An arginine on one strand of the bacterial reactive intermediate/imine deaminase is the most distinctive residue of the site studied here, offering a binder both a positive charge and a backbone to pair with. The binder is a nanobody (VHH) of 114 residues. All structures and outcomes are computed, so every statement about binding is a prediction drawn from a modeled interface.

Target sequence: MVAGELVFTSGQIGIDPKTSEMVEGGFEAQAEQVLRNLAAVLEAAGSDMSQVLKTTVFLADMDDFNKMNEIYRRHFKEDPPARSTVQVARLPRNARIEIEAVALVRK

Starting nanobody: QVQLVESGGGLVQAGGSLRLSCAASGSTISEYDSGWYRQAPGKQRELVAAITFNGNIYYADSVKGRFTLSRDNAKNTVYLQMNSLKPEDTAVYYCNVEGKTEYWGQGTQVTVSS

Predicted starting complex, target first:
Amino acid sequence: MVAGELVFTSGQIGIDPKTSEMVEGGFEAQAEQVLRNLAAVLEAAGSDMSQVLKTTVFLADMDDFNKMNEIYRRHFKEDPPARSTVQVARLPRNARIEIEAVALVRK
Amino acid sequence: QVQLVESGGGLVQAGGSLRLSCAASGSTISEYDSGWYRQAPGKQRELVAAITFNGNIYYADSVKGRFTLSRDNAKNTVYLQMNSLKPEDTAVYYCNVEGKTEYWGQGTQVTVSS
């Protein structure tokens, strides 16, 4: 969704866009794929990862927080967005992680 | 600008306790994830404990049952209560708010003697 100069993404989970299947390889693989999917959705909306202002990270299990933190930081190195993390009871397709973002549209 | 002030470190004998504080200004700490990291000499910085904006808490396995993370939203402060301290807990402890800043202040030294 684009509203004025802002982009609001839907929540991204670790689905490989070529196969429409959840990636294999556990939490780390899902987190990497989520961040790649987020980047692709932002590019399609005229934005990119550097324009992200805020993320919300949904975890199925807080024990994955440290792994999430390490992977996330690799994708948001400079001027990272504000982040809020929530543990939830269940995610779509039994995903272990979902990320949504609010970003600026590039001028 | 967000500012973080860490305090509460010191020298303590094994088995003792310390309480670390991280007071934030310029932002409301309850809107973001926050937590404590530590770095011992010659080692990489590691996540010790984190609290999410809505109060979910992560602890590293090495500190579970001994350390307690809490947050006082009225004081905009995050605390790390460290009990049953061991020499391997010796490190510089850093507070971080997972938001817009790469803030890793000077840290507070915790030294646990045998």

Residues are numbered sequentially along each chain, without an antibody numbering scheme. The arginine is target Arg83, part of a strand running from Ala82 to Gln87. Beside it lie a helical face bearing Met62, Phe65 and Arg73, and a loop from Asp79 to Pro81. The nanobody meets this surface with its CDR loops and part of its framework. All mutations are in the nanobody, and each variant is compared with its parent, the best design so far.

## Variant D33I

The D33I variant's predicted affinity for the target decreases. In CDR1, Asp33 forms a salt bridge and a backbone hydrogen bond with target Arg83, packs against Ser84 and Thr85, and hydrogen-bonds to Thr85. The variant cannot be placed with confidence, but isoleucine has no charge or polar side-chain atoms to offer these partners, which probably explains the loss.

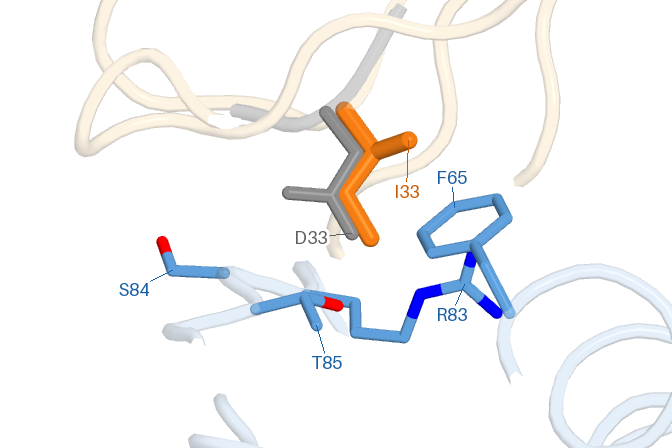
D33I is overlaid on the parent's pose near target Phe65, Arg83 and Thr85, with the old side chain gray, the new one orange and target residues blue. In every panel, a dashed line is a polar contact in that particular model; the text goes by what most predictions agree on, which may be fewer bonds.

## Variant D33Q

Under D33Q, the interface is predicted to become weaker. Glutamine can still form hydrogen bonds, but it is neutral and longer than aspartate. Although its pose is uncertain, the result suggests that polarity alone cannot replace a short carboxylate between target Arg83 and Thr85.

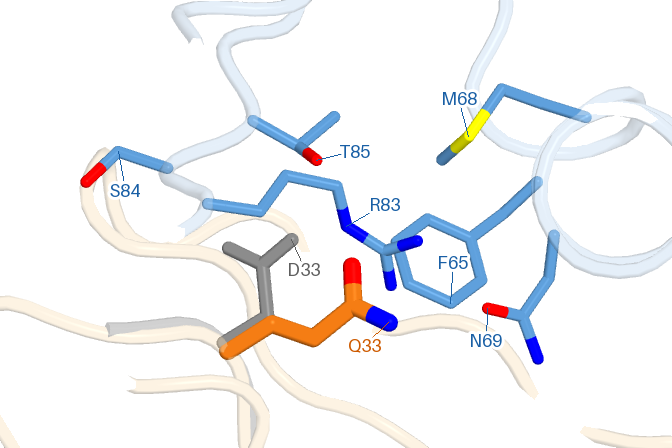
D33Q is overlaid on the parent's pose near target Phe65, Arg83 and Thr85.

## Variant K100L

With K100L introduced, the computed affinity falls. Lys100 in CDR3 forms a salt bridge with target Asp79 and rests against Pro81. Leucine could supply similar hydrocarbon contact but no charge, so the missing ion pair is a plausible cause. No reliable pose is available to confirm this.

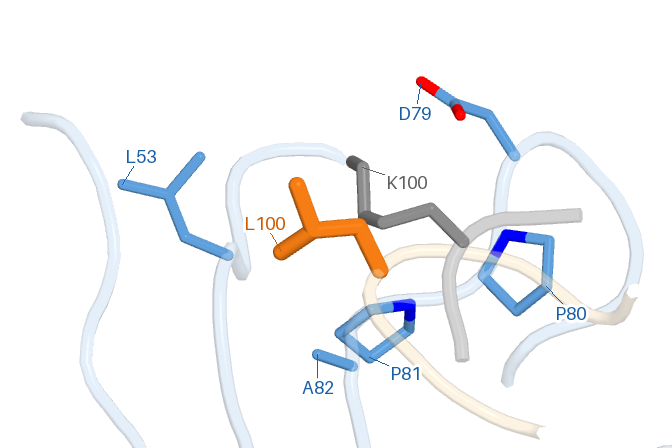
K100L is overlaid on the parent's pose near target Leu53, Asp79 and Pro81.

## Variant A50I

Applied to this binder, A50I is predicted to be detrimental to binding. The methyl group of CDR2 Ala50 already lies against target Phe65. The variant's placement is unresolved, but a larger, branched side chain may crowd the ring.

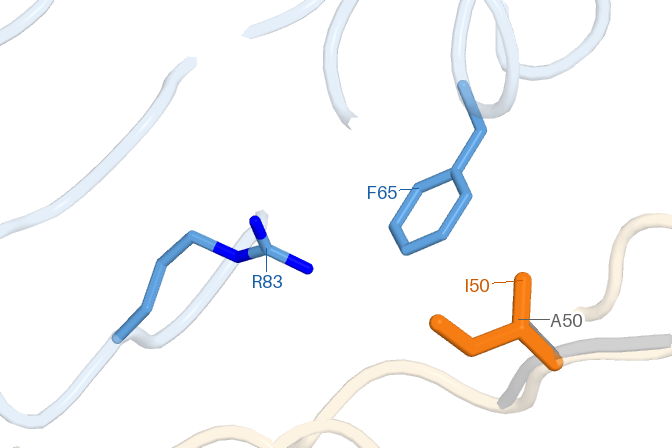
A50I is overlaid on the parent's pose beside target Phe65 and Arg83.

## Variant N56R

The modeled effect of N56R on binding is detrimental. Asn56 in CDR2 packs against target Met62. Arginine brings length and charge to this nonpolar neighbor and may be hard to accommodate, although the model gives no dependable pose.

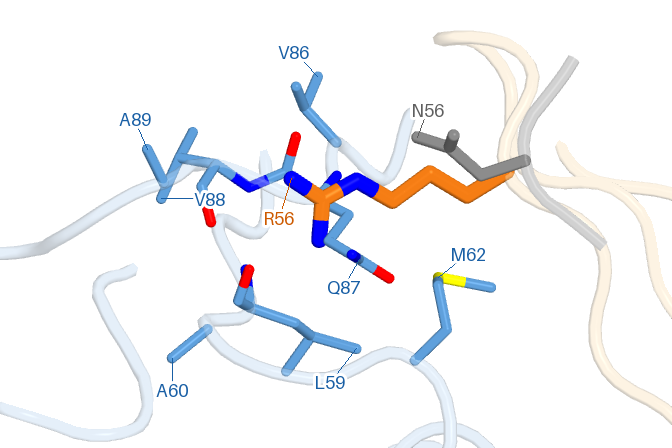
N56R is overlaid on the parent's pose near target Met62, Val86 and Gln87.

## Variant N56G

The N56G variant's predicted affinity increases sharply. Gly56 only grazes target Met62 and Gln87, and binder Phe53 loses its packing with target Val86. Nearby, however, binder Asn54 gains a hydrogen bond to the backbone of target Gln87. Removing the side chain probably lets CDR2 settle against the strand. This variant becomes the parent.

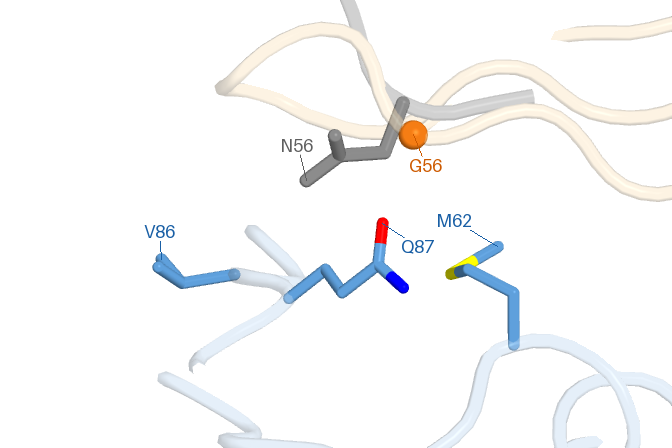
N56G is shown with target Met62, Val86 and Gln87.

## Variant F53K+E102D

Under F53K+E102D, the interface is expected to become much weaker. In the parent, CDR2 Phe53 packs against target Ser84 and pairs its backbone with Thr85, while CDR3 Glu102 forms a salt bridge with target Arg73 and contacts Pro80. Trading a ring for a flexible cation and shortening the acid could disturb either region. The pose is uncertain, and this variant alone cannot separate the effects.

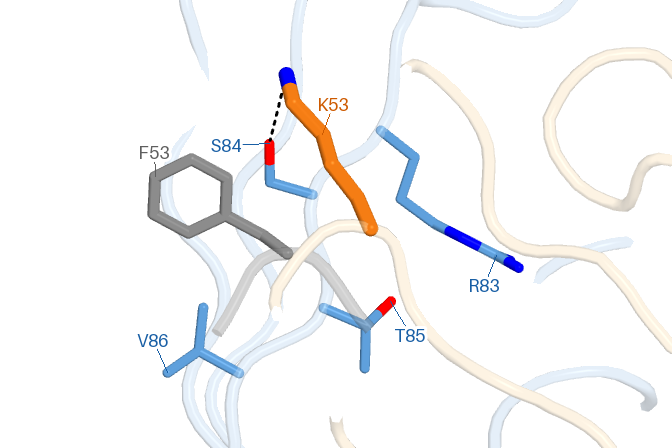
F53K is shown beside the target strand from Arg83 to Val86.

## Variant F53K+E98S

With F53K+E98S introduced, the predicted affinity falls steeply. Glu98 in CDR3 forms salt bridges with target Arg73 and Arg83, and also packs against Arg83 and pairs with its backbone. Serine is too short and lacks the charge to bridge these arginines. No trustworthy pose emerges, and the accompanying loss of the Phe53 ring may share the blame.

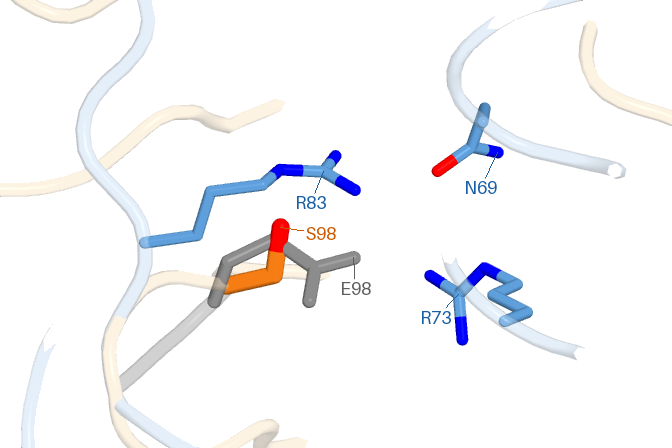
E98S is overlaid on the parent's pose near target Asn69, Arg73 and Arg83.

## Variant Y32H+N54D+G99Y

The combination Y32H+N54D+G99Y is predicted to be highly detrimental to binding. All three positions line the target strand: Tyr32 of CDR1 packs against Ala82, Asn54 of CDR2 contacts Val86 and hydrogen-bonds to the Gln87 backbone, and Gly99 of CDR3 pairs with the Ala82 backbone. The mutations shrink a ring, replace a hydrogen-bond donor with a charge and add bulk, respectively. With the pose in doubt, none can be singled out.

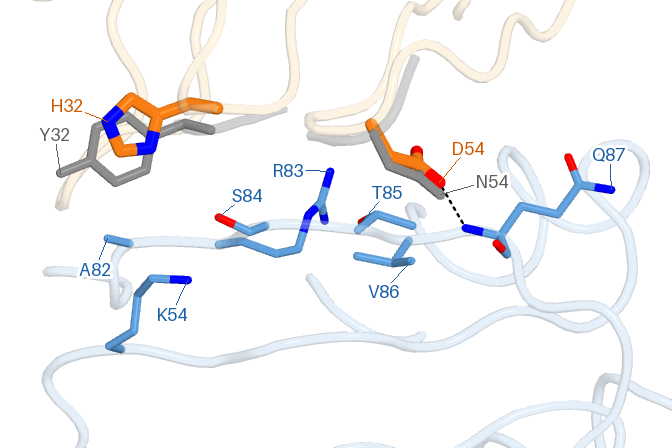
N54D and Y32H are shown with target Ala82, Val86 and Gln87.

## Variant T52E+I57S

The computed effect of T52E+I57S on binding is strongly detrimental. In CDR2, Thr52 nestles among target Met62, Phe65 and Thr85, whereas Ile57 only brushes Met62. A carboxylate would probably suit this largely nonpolar patch poorly, and Ser57 could alter the loop's support. The variant has no reliable placement to distinguish these explanations.

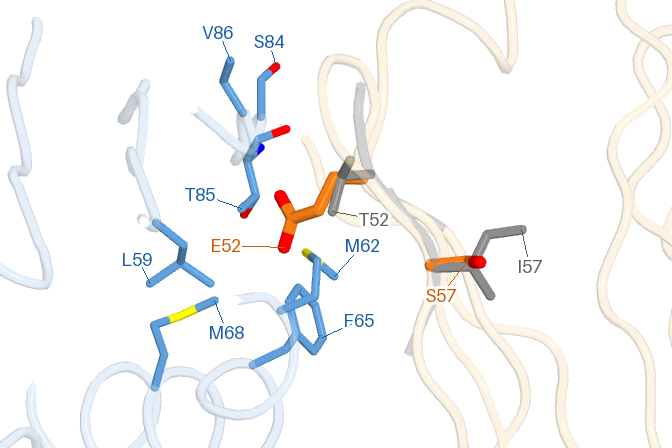
T52E and I57S are overlaid on the parent's pose near target Met62, Phe65 and Thr85.

## Variant E98Q+K100W

The E98Q+K100W variant's modeled affinity decreases. Gln98 keeps the packing and backbone pairing with target Arg83 but loses the salt bridges to Arg73 and Arg83. Trp100 packs against target Leu53 and Ala82, which Lys100 only skims in this parent. Elsewhere, binder Lys64 gains a salt bridge to target Asp63, and binder Phe53 loses its packing with target Ser84. The new contacts apparently fail to repay the lost charge pairing, although neither mutation is isolated.

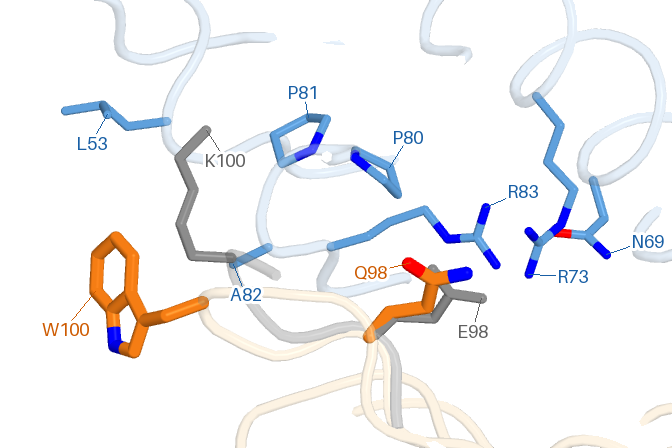
E98Q and K100W are shown with target Leu53, Arg73, Ala82 and Arg83.

## Variant E102D

Under E102D alone, the interface is predicted to become weaker. Asp102 keeps the negative charge, yet it loses the salt bridge to target Arg73 and makes only glancing contact with Pro80. The position therefore seems to need glutamate's reach. The decline is smaller than for F53K+E102D, suggesting that Lys53 adds a cost of its own there.

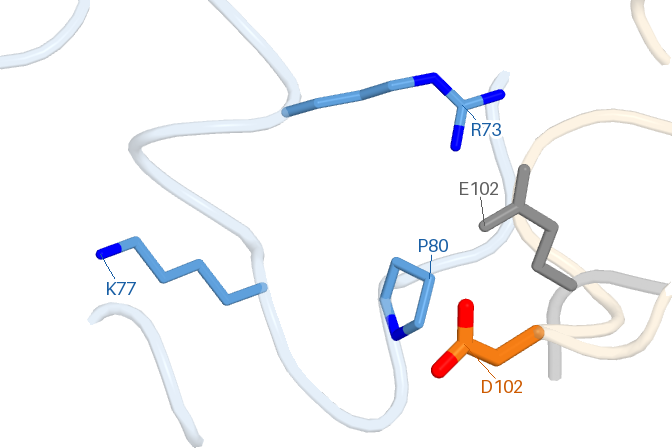
E102D is shown with target Arg73, Lys77 and Pro80.

## Variant S34T+G99E

With S34T+G99E introduced, the predicted affinity rises. CDR1 position 34 makes no steady target contact before or after, and Glu99 gives up glycine's backbone hydrogen bond to target Ala82, lying only loosely against Pro81 and Ala82. These local contacts do not explain the gain. Elsewhere, binder Tyr58 now packs against target Met62, binder Lys64 forms a salt bridge with target Asp63, and binder Lys100 hydrogen-bonds to the backbone of target Asp79. A small shift in fit may be responsible, and both mutations pass into the new parent.

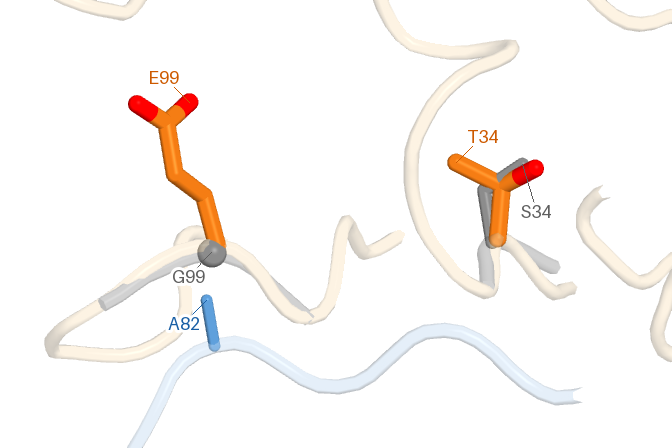
G99E and S34T are shown with target Ala82.

## Variant F53Y+G56N+E99G

Applied to this parent, F53Y+G56N+E99G is predicted to be very detrimental to binding. Phe53 pairs with target Thr85 through its backbone, which tyrosine could also do. The other mutations restore starting residues at positions that now make only light contact, Gly56 with target Met62 and Gln87, and Glu99 with target Pro81 and Ala82. The pose is uncertain, but the earlier gain from N56G makes the returning asparagine a likely contributor.

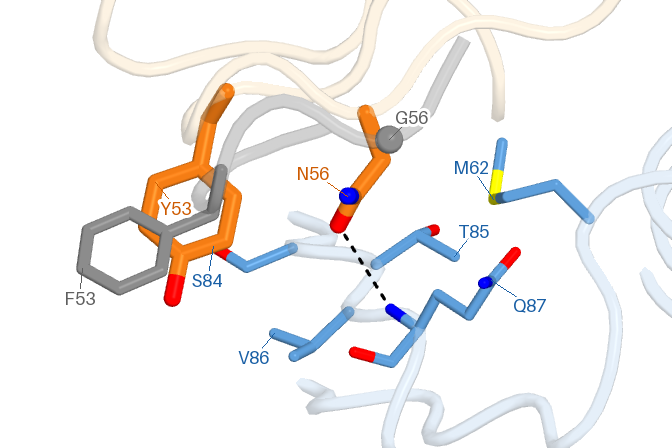
F53Y and G56N are shown with target Met62, Thr85 and Gln87.

## Variant Y32R+E99D

The predicted effect of Y32R+E99D on binding is markedly detrimental. Arg32 loses tyrosine's packing against target Ala82 and finds no steady partner, while Asp99 gains a salt bridge to target Arg73. Binder Asp33 also stops packing against target Arg83, and binder Lys100 loses its packing with target Leu53 and its hydrogen bond to the Asp79 backbone. The new ion pair appears insufficient to offset this wider loosening.

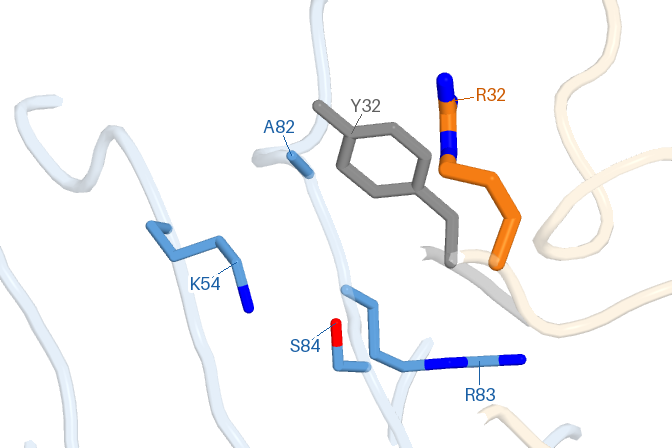
Y32R is shown with target Lys54, Ala82 and Arg83.

## Variant T52N+N54H

The T52N+N54H variant's computed affinity decreases greatly. Thr52 packs among target Met62, Phe65 and Thr85 and hydrogen-bonds to the Thr85 backbone, while Asn54 contacts target Val86 and bonds to the Gln87 backbone. Asparagine lacks threonine's methyl group, and histidine changes the size and geometry of the donor at position 54. Either could unsettle CDR2, but the variant cannot be confidently positioned.

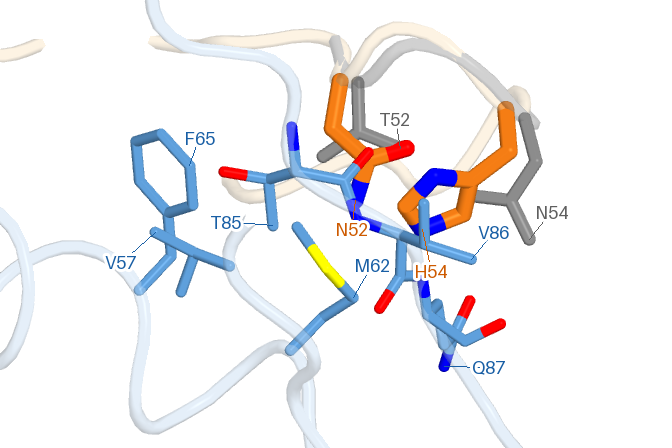
N54H and T52N are overlaid on the parent's pose near target Met62, Phe65, Thr85 and Gln87.

## Variant F53Y+G56A+T101P

Under F53Y+G56A+T101P, the interface is predicted to become stronger. Tyr53 retains the backbone pairing with target Thr85, and Ala56 packs against target Met62 and Gln87, which glycine hardly reaches. In CDR3, Pro101 loses threonine's backbone hydrogen bond to target Pro80, but neighboring Lys100 now bonds to that backbone and packs against target Ala82. A methyl group may fill the space at position 56 without crowding it, and proline may steady CDR3. The credit cannot be divided, and all three mutations are carried forward.

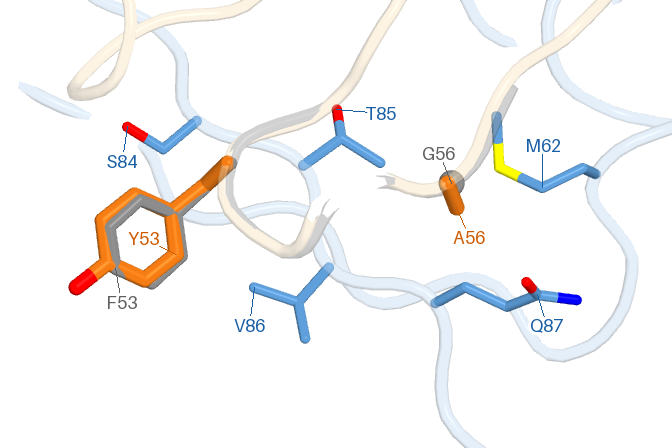
F53Y and G56A are shown with target Met62, Thr85 and Gln87.

## Variant Y32D+K100P

With Y32D+K100P introduced, the modeled affinity falls substantially. Tyr32 rests on target Ala82. Lys100 now packs against target Leu53, Pro81 and Ala82, hydrogen-bonds to the backbones of Asp79 and Pro80, and forms a salt bridge with Asp79. Proline has neither charge nor a hydrogen-bond donor, and aspartate lacks an aromatic face. Both losses could matter, though the pose remains undetermined.

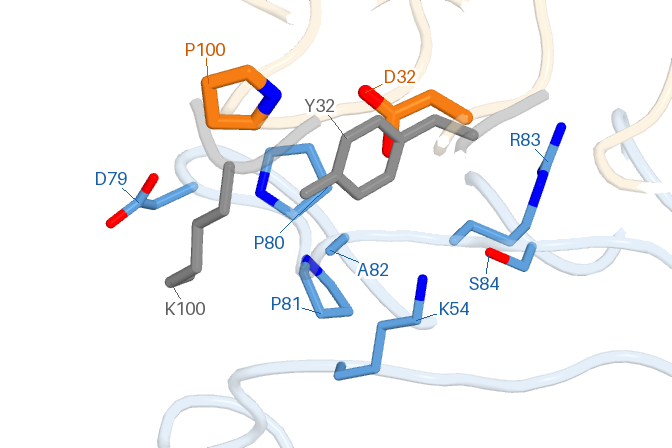
K100P and Y32D are shown with target Asp79, Pro80, Pro81 and Ala82.

## Variant Y32K+E102S

The pair Y32K+E102S is predicted to be severely detrimental to binding. Lys32 replaces the ring that covers target Ala82 with a positive charge near target Lys54 and Arg83, and Ser102 cannot reproduce glutamate's salt bridge to target Arg73. No convincing pose is found, so the share of each mutation is unknown.

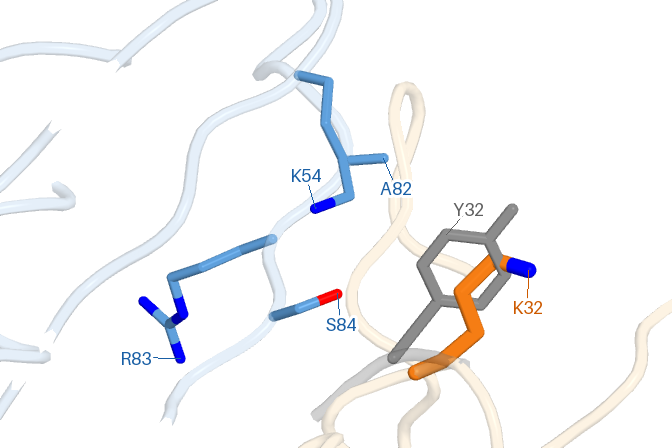
Y32K is overlaid on the parent's pose near target Lys54, Ala82 and Arg83.

## Final design and target preferences

The best design is the F53Y+G56A+T101P variant, which differs from the start by S34T+F53Y+N56A+G99E+T101P. It is predicted to bind far better than the starting nanobody, with moderate confidence in the modeled interface.

Final nanobody: QVQLVESGGGLVQAGGSLRLSCAASGSTISEYDTGWYRQAPGKQRELVAAITYNGAIYYADSVKGRFTLSRDNAKNTVYLQMNSLKPEDTAVYYCNVEEKPEYWGQGTQVTVSS

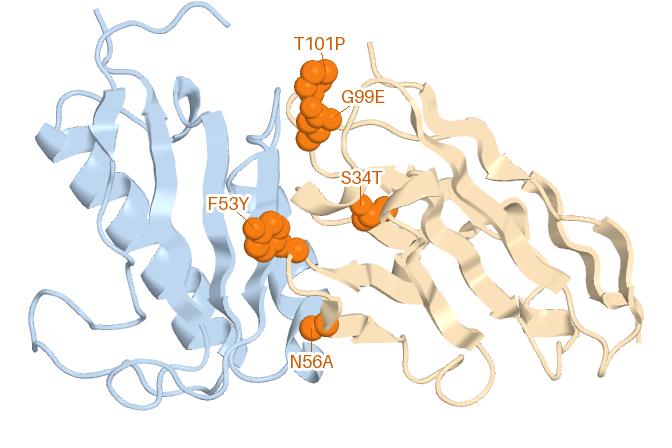
The final complex shows the target in pale blue and the binder in pale orange, with side chains that differ from the start as orange spheres.

The predictions favor a binder that follows the target's strand with backbone hydrogen bonds and meets its arginines with acids of the right length. Asp33 serves target Arg83 and Thr85, Glu98 spans target Arg73 and Arg83, and Glu102 reaches target Arg73. Lys100 complements the target loop around Asp79 with its charge, hydrogen bonds and aliphatic stem.

Around target Met62 and Phe65, the models favor compact residues: Ala50, Thr52, and glycine or alanine at position 56, flanked by binder Leu47 and Tyr58. They also support keeping Tyr32 over target Ala82, an aromatic residue at position 53 and Asn54 beside target Gln87, although that evidence comes from combined mutations.

The changes to avoid, by these predictions, are neutralizing the key acids, shortening Glu102, removing the charge of Lys100, adding bulk at positions 50 or 56 and, less certainly, placing charges at positions 32, 52 or 53.